The target is a bacterial hydrogenase maturation protease.

Target sequence: MERNGTQQGKIVLGLGNTLRGDDGIGIAATAELAKKFAGRAEFVCTEEMGFALLDYLSGYEEALIIDSICTTGGEAGEIHRFSLEDFPPRANGSAHYLGLPEAAQLAREMRIPFPANVHILGIEISQPFDISPSLSPELKEKLPAILENLESLLRELL

Starting binder: MSAYELALEMKKELKEEMSPEAFEKFKKEHLDPLLKILSKGKDTDPKEVLKAFIGMSKALGHLFKDESNFKGDRDKAIEIQVKYFIKIYKELQ

Folding the sequences together gives this model.
């Protein structure tokens, strides 16, 4: 039997902090993408992090996480793509999903539903620590291109 | 070490990473309840422990918004939480 009319439980989870300048880019991008991709996945934004993300991911078959990232030598607005298994959280990651690979492992051992595939799209930012409700002028200028690239990736991944 | 003793070690490590005020509130709201759950020994429900760690992650996320809640690298608090959750879970199996 095939479940007609359903997407098999896909979630696009936007992470960040909208009061910390460019650290809000994951949430801002996810909100814009939801307008174009409604019905293809459940679109959710949260400022929660770490093990708290289990509440959002549990029960979905596939997940796409959109977040900010700071890497050595990265250019602001650049989009990095990782799987959960290929991405060590501390070396090249955001604090928002620290511990998520470990939580996924334990969810499997405890037989808690967890997505079979988790894709992470990290949007490069320069500094996440400004207290500001707005993206930096640099990211605002780049945002249309960022969204266009994310749309292409979502058409591939969703 | 027992799961309870591991949680006491986690408490000691977190105290070194958080400001006194943030630590005392976090202790009362999250660490003391976790220790009570783990005091059941063999009768401890691993799902209650996971739920406690989810709550701890939510609390750390709120504290992350203000660097003054931490004595240094804020990521260390999350690393400590992850390290000890894995160790505690293994003791409960």
């Amino acid at each position: 039997m095939e479940r007609n009319g359903t997407q098999q439980g896909k979630i696009v989870l936007g992470l960040g902090n909208t009061l910390r300048g460019d650290d809000g880019i994951g949430i801002a991008a996810t909100a814009e993408l939801a307008k174009k991709f409604a019905g293809r996945a459940e679109f959710v934004c949260t400022e929660e992090m770490g093990f708290a993300l289990l509440d959002y991911l549990s029960g979905y078959e596939e997940a796409l996480i959109i977040d900010s990232i700071c890497t050595t030598g990265g250019e602001a607005g650049e989009i990095h793509r990782f799987s959960l298994e290929d991405f060590p959280p501390r070396a090249n990651g955001s604090a928002h999903y620290l511990g998520l690979p470990e939580a996924a492992q334990l969810a499997r051992e405890m037989r808690i539903p967890f997505p079979a595939n988790v894709h992470i799209l990290g949007i490069e930012i320069s500094q996440p620590f400004d207290i500001s409700p707005s993206l930096s002028p640099e990211l605002k200028e780049k945002l249309p291109a960022i969204l266009e690239n994310l749309e292409s990736l979502l058409r591939e991944l969703l | 070490m027992s799961a309870y003793e591991l949680a006491l070690e986690m408490k000691k490590e977190l105290k070194e990473e958080m400001s006194p005020e943030a630590f005392e509130k976090f202790k009362k709201e999250h660490l003391d309840p976790l220790l009570k759950i783990l005091s059941k020994g063999k009768d401890t429900d691993p799902k209650e422990v996971l739920k406690a760690f989810i709550g701890m992650s939510k609390a750390l996320g709120h504290l992350f918004k203000d660097e003054s809640n931490f004595k240094g690298d804020r990521d260390k608090a999350i690393e400590i939480q992850v390290k000890y959750f894995i160790k505690i879970y293994k003791e409960l199996q």

All structures and binding outcomes here come from computation, not experiment.

## Variant 1

Problem: The binder takes three replacements: leucine 50 to alanine, phenylalanine 85 to leucine and isoleucine 86 to valine. The original side chains touch target Leu54/Met110, Phe51/Leu106 and Glu102, respectively. What does shrinking them do?

Solution: The variant is predicted to bind worse. Contacts with target Leu54 and Leu106 disappear, probably leaving the hydrophobic surface less well covered. The starting design remains the incumbent.

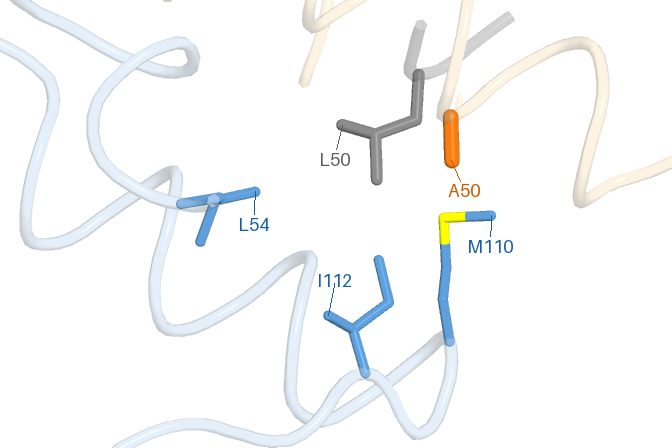
Leucine 50 to alanine near target Leu54, Met110 and Ile112, with the old side chain gray, the new orange and target residues blue. Dashes in these pictures mark polar contacts in a single prediction; only those that persist from model to model count as bonds in the text.

## Variant 2

Problem: Binder Arg74 sits near target Arg20, and Gln93 grazes target Glu109. What follows from arginine 74 to glutamate and glutamine 93 to lysine?

Solution: The predicted effect is positive, making this the incumbent. Glu74 has no steady partner yet removes a like-charge pairing, while Lys93 forms a salt bridge with target Glu109. Either could help.

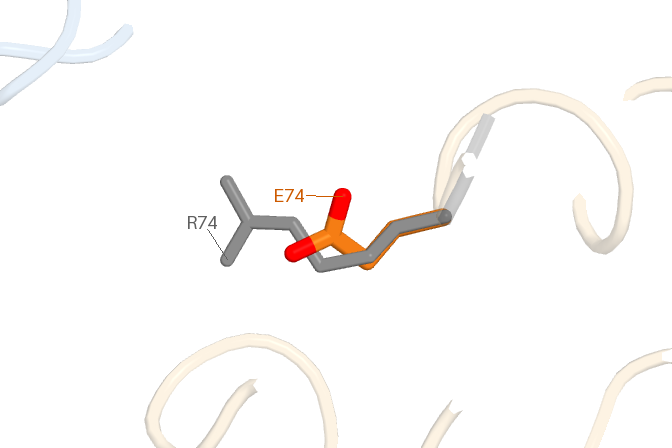
Arginine 74 to glutamate, with the old binder overlaid on the new pose and no target residue close enough to draw.

## Variant 3

Problem: Binder Lys58 touches target Ala52 and pairs with Asp55; Val82 rests against target Phe51, Leu98 and Gly99. How do lysine 58 to tyrosine and valine 82 to tryptophan fare?

Solution: They are predicted to destabilize the complex and are dropped. Both rings reach more target residues, but a hydrogen bond replaces the salt bridge to Asp55. Lost charge or crowding may outweigh the added contact.

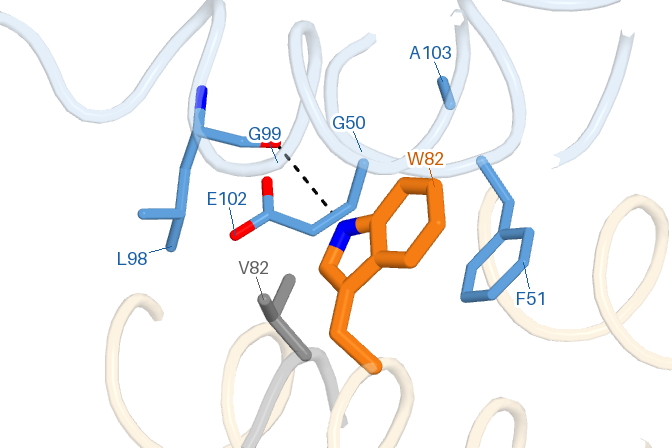
Valine 82 to tryptophan among target Phe51, Leu98, Gly99, Glu102 and Ala103.

## Variant 4

Problem: Besides Lys58's pairing with target Asp55, binder Glu79 touches target Leu98, and Phe85 meets target Phe51 and Leu106. What about lysine 58 to arginine, glutamate 79 to isoleucine and phenylalanine 85 to tryptophan?

Solution: Predicted binding is far worse, so the incumbent stays. Arg58 adds a salt bridge to target Glu48, but Ile79 only brushes Leu98. Trp85 keeps its partners while binder Leu50 and Val82 lose packing, perhaps displaced by its bulk.

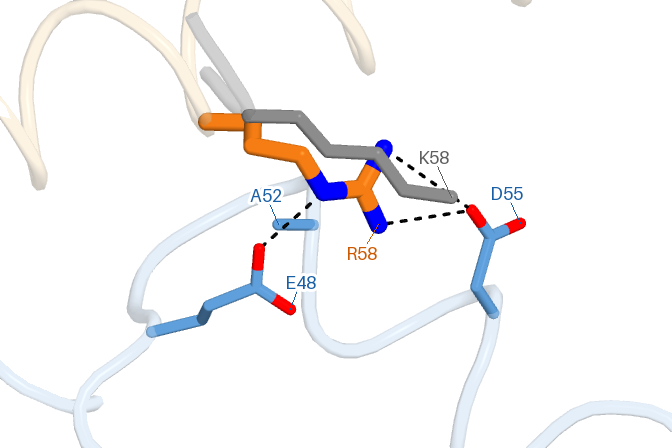
Lysine 58 to arginine beside target Glu48, Ala52 and Asp55.

## Variant 5

Problem: Binder Leu50 lies against target Leu54 and Leu106; Tyr89 touches Leu106 and hydrogen-bonds to target Glu109. What happens with leucine 50 to glutamate and tyrosine 89 to phenylalanine?

Solution: The predicted effect is strongly negative, and both are discarded. No reliable binding arrangement emerges, though burying a charge among leucines is a plausible cause.

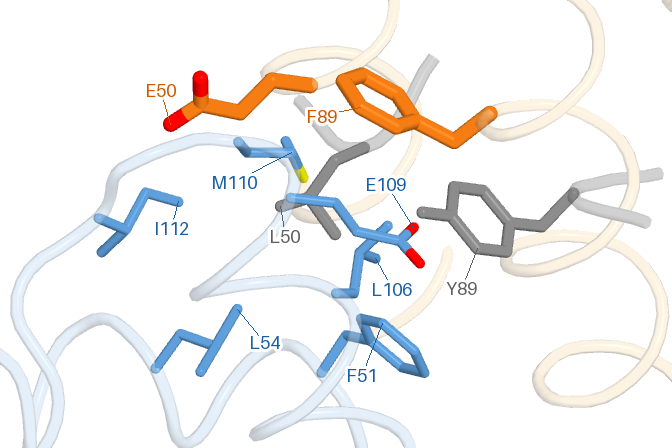
Leucine 50 to glutamate and tyrosine 89 to phenylalanine, with target Leu54, Leu106, Glu109 and Met110.

## Variant 6

Problem: Binder Lys47 touches target Met110, while Lys87 has no consistent partner. Do lysine 47 to arginine and lysine 87 to leucine matter?

Solution: Predicted binding hardly changes, and the incumbent holds. Arg47 hydrogen-bonds to the target's Met110 backbone, and Leu87 stays unengaged. Binder Ser57 and Lys93 lose polar contacts, possibly cancelling any gain.

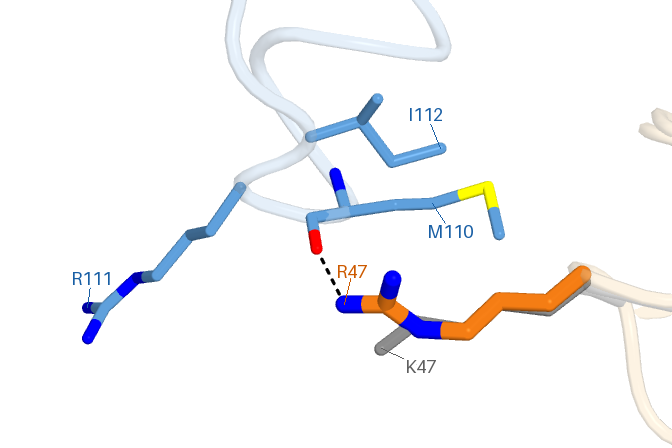
Lysine 47 to arginine near target Met110, Arg111 and Ile112.

## Variant 7

Problem: Binder Lys58 pairs with target Asp55, and Val82 nestles against target Phe51, Leu98 and Gly99. What comes of lysine 58 to phenylalanine and valine 82 to leucine?

Solution: The variant is predicted to bind far worse and is set aside. Its placement is too uncertain to read contacts, but like variant 3 it removes a charge and enlarges position 82.

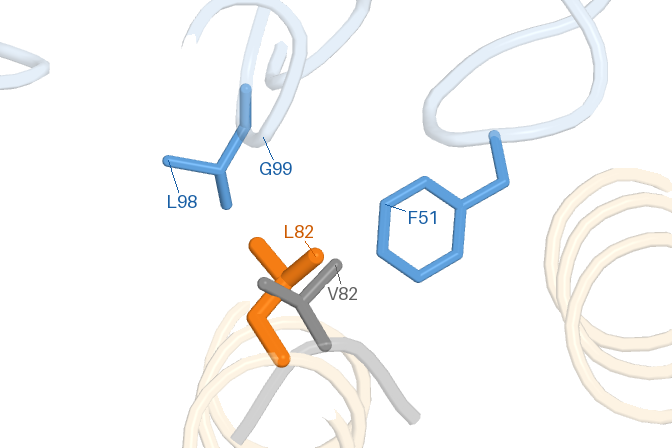
Valine 82 to leucine with target Phe51, Leu98 and Gly99.

## Variant 8

Problem: Binder Asp75 skims target Ala95, and Lys58 bridges to target Asp55. How does aspartate 75 to threonine combine with lysine 58 to arginine?

Solution: The predicted effect is neutral, so neither is kept. Thr75 settles against target Ala95, and Arg58 bridges to both Glu48 and Asp55. Arginine seems tolerable here, casting suspicion on variant 4's other replacements.

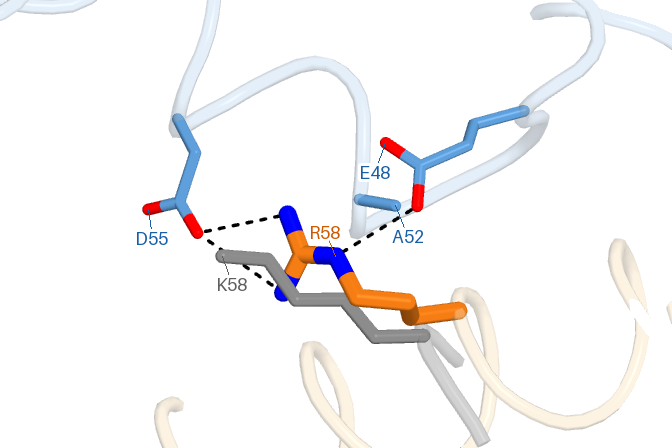
Lysine 58 to arginine with target Glu48, Ala52 and Asp55.

## Variant 9

Problem: Binder Pro46 grazes target Met110, Lys47 rests on it, and Tyr89 contacts target Leu106 and Glu109. What do proline 46 to leucine, lysine 47 to arginine and tyrosine 89 to valine do?

Solution: They are predicted to stabilize the complex greatly, giving a new incumbent. Leu46 brushes target Leu106 and Met110, Arg47 bonds to the Met110 backbone, and Val89 retains only Leu106. Binder Phe85 gains target Glu102 and Ala103, and Glu79 bonds to target Ser94. The smaller valine may permit closer seating, though no replacement is isolated.

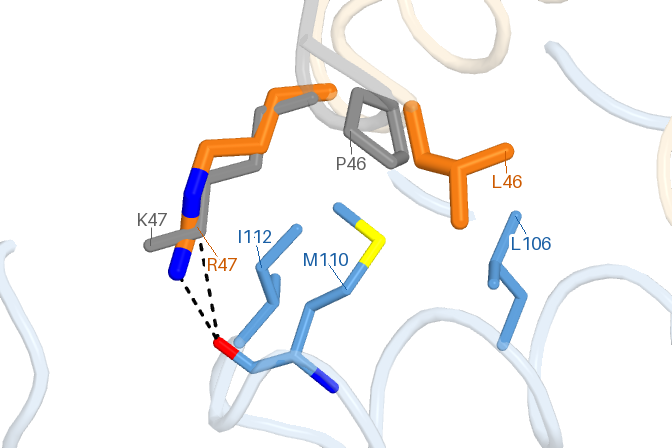
Lysine 47 to arginine and proline 46 to leucine near target Leu106, Met110 and Ile112.

## Variant 10

Problem: Binder Glu74 now pairs with target Arg20, Lys58 with target Asp55, and Gln81 touches target Phe51. What follows from lysine 58 to alanine, glutamate 74 to aspartate and glutamine 81 to tyrosine?

Solution: Much worse binding is predicted, leaving the incumbent in place. No dependable pose is found; deleting one salt-bridge partner and shortening another may both contribute.

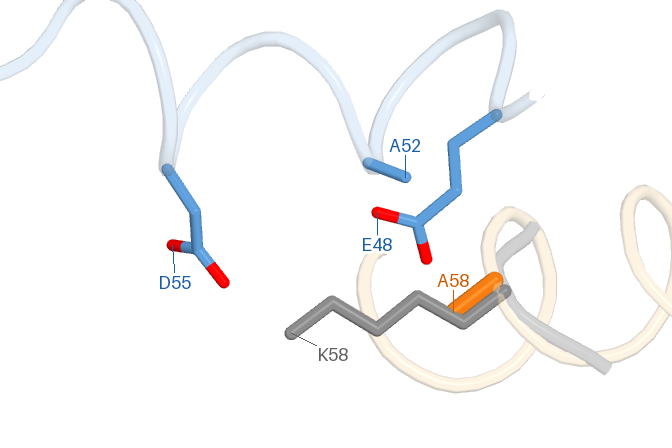
Lysine 58 to alanine, overlaid on the earlier pose, near target Glu48, Ala52 and Asp55.

## Variant 11

Problem: Binder Leu46 lightly touches target Leu106 and Met110, while Lys58 holds target Asp55. What about leucine 46 to tryptophan and lysine 58 to arginine?

Solution: The pair is predicted to destabilize the complex sharply and is rejected. Trp46 leans on target Met110, but binder Arg47 loses its backbone bond there and Leu50 loses target Leu54. Arg58 makes the same bridges as in variant 8, so tryptophan's bulk is the likelier cause.

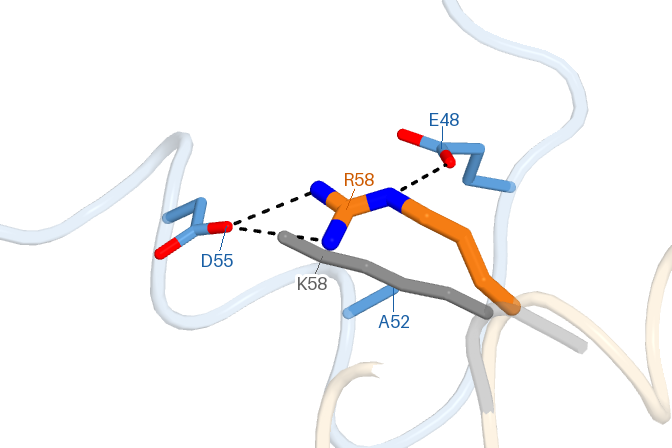
Lysine 58 to arginine alongside target Glu48, Ala52 and Asp55.

## Variant 12

Problem: Binder Leu50 contacts target Leu54, and Glu74 bridges to target Arg20. How do leucine 50 to histidine and glutamate 74 to lysine fare?

Solution: The predicted effect is heavily negative; the incumbent stands. The binder shifts, His50 moves onto target Phe51, Met110 and Ile112, and Lys74 faces Arg20. Repulsion and a polar ring in a greasy patch could each be responsible.

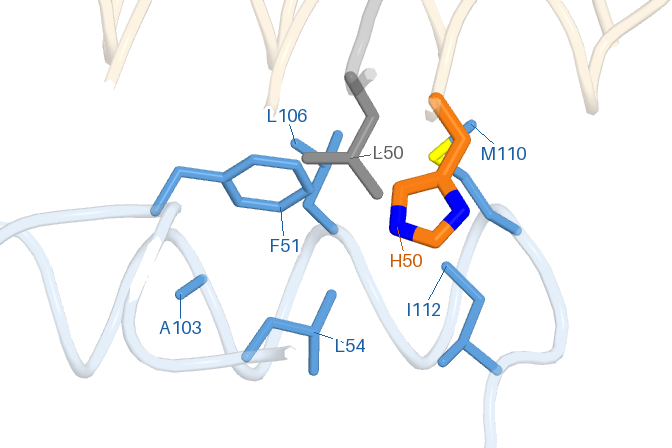
Leucine 50 to histidine amid target Phe51, Leu54, Leu106, Met110 and Ile112.

## Variant 13

Problem: Binder Glu74, Glu79 and Gln81 engage target Arg20, Ser94/Leu98 and Phe51, respectively. What happens with glutamate 74 to valine, glutamate 79 to aspartate and glutamine 81 to arginine?

Solution: This variant is predicted to bind much worse and is abandoned. Asp79 pairs with target Arg90, apparently too little compensation: Val74 and Arg81 lack steady partners, and binder Ser57 loses backbone bonds.

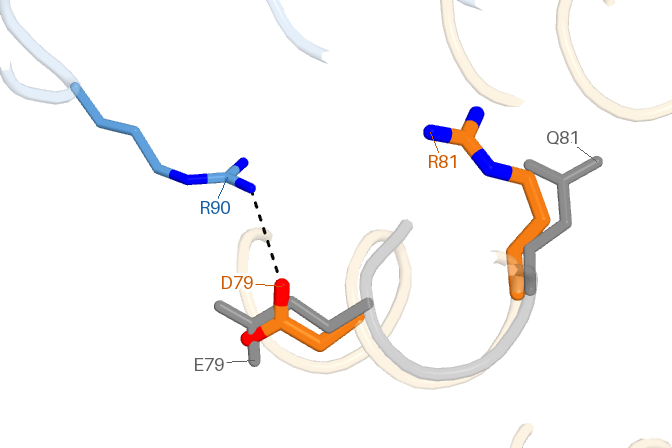
Glutamate 79 to aspartate and glutamine 81 to arginine near target Arg90, with the old binder overlaid on the new pose.

## Variant 14

Problem: Binder Ser57 hydrogen-bonds to the target backbone at Met49, Phe51 and Ala52; Arg47 holds target Met110, and Glu74 target Arg20. What do arginine 47 to lysine, serine 57 to histidine and glutamate 74 to arginine do?

Solution: Predicted binding falls steeply, so none carries forward. Lys47 lacks the backbone bond, Arg74 restores the like-charge pairing, and His57 keeps only its bond to target Phe51, probably being too large for serine's niche.

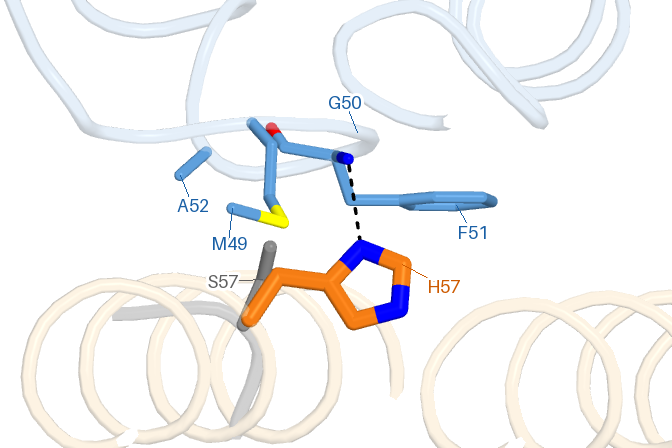
Serine 57 to histidine against target Met49, Gly50, Phe51 and Ala52.

## Variant 15

Problem: Binder Ile78 touches target Met49, and Gln81 touches target Phe51. What comes of isoleucine 78 to methionine and glutamine 81 to leucine?

Solution: The variant is predicted to bind better and becomes the incumbent. Met78 still meets target Met49, while Leu81 merely grazes Phe51. These contacts do not explain the gain.

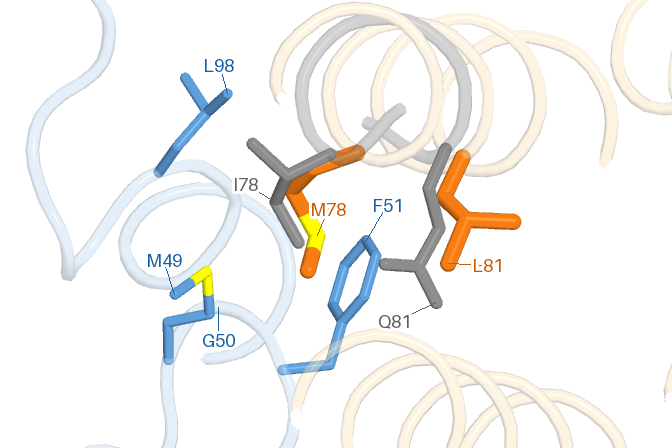
Isoleucine 78 to methionine and glutamine 81 to leucine near target Met49, Gly50, Phe51 and Leu98.

## Variant 16

Problem: Binder Glu74 pairs with target Arg20, and Leu81 skims target Phe51. What about glutamate 74 to glutamine and leucine 81 to glycine?

Solution: They are predicted to destabilize the complex severely and are dropped. Neither new residue holds a partner. Neutral glutamine cannot form the salt bridge, and glycine may loosen the helix.

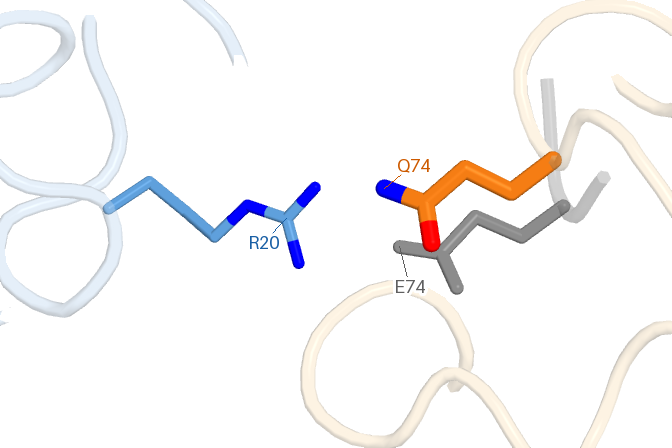
Glutamate 74 to glutamine near target Arg20.

## What the target wants

The best design is variant 15, which also carries the replacements from variants 2 and 9 and is predicted to bind far better than the start.

Final binder: MSAYELALEMKKELKEEMSPEAFEKFKKEHLDPLLKILSKGKDTDLREVLKAFIGMSKALGHLFKDESNFKGDEDKAMEILVKYFIKIVKELK

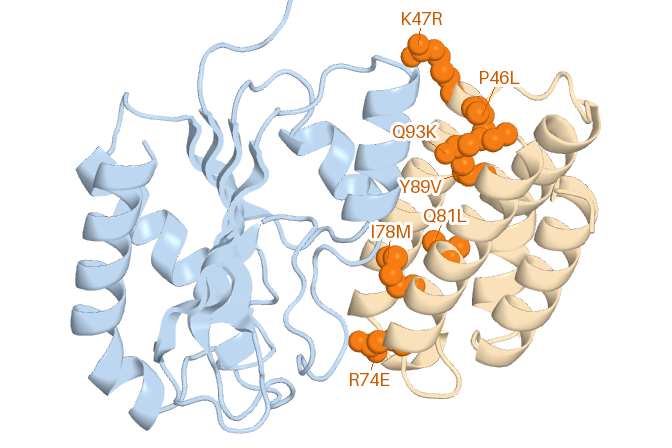
The final complex, with the target pale blue, the binder pale orange and side chains that differ from the start as orange spheres.

The predictions favor a closely fitted hydrophobic center: binder Leu50, Phe53, Ile54, Val82, Phe85 and Val89 over target Phe51, Leu54 and Leu106, with Phe64 and Met78 on target Met49. Small Ser57 and long Arg47 bond to the target backbone. Around them, the favored charges are complementary: positive at binder 58 for target Asp55, glutamate at 74 for target Arg20, and lysine at 93 for target Glu109.

Because replacements came in groups, each preference is an inference. The predictions argue against small or polar residues at binder position 50, extra bulk at 46, 57, 82 or 85, an uncharged 58, and a positive or neutral 74.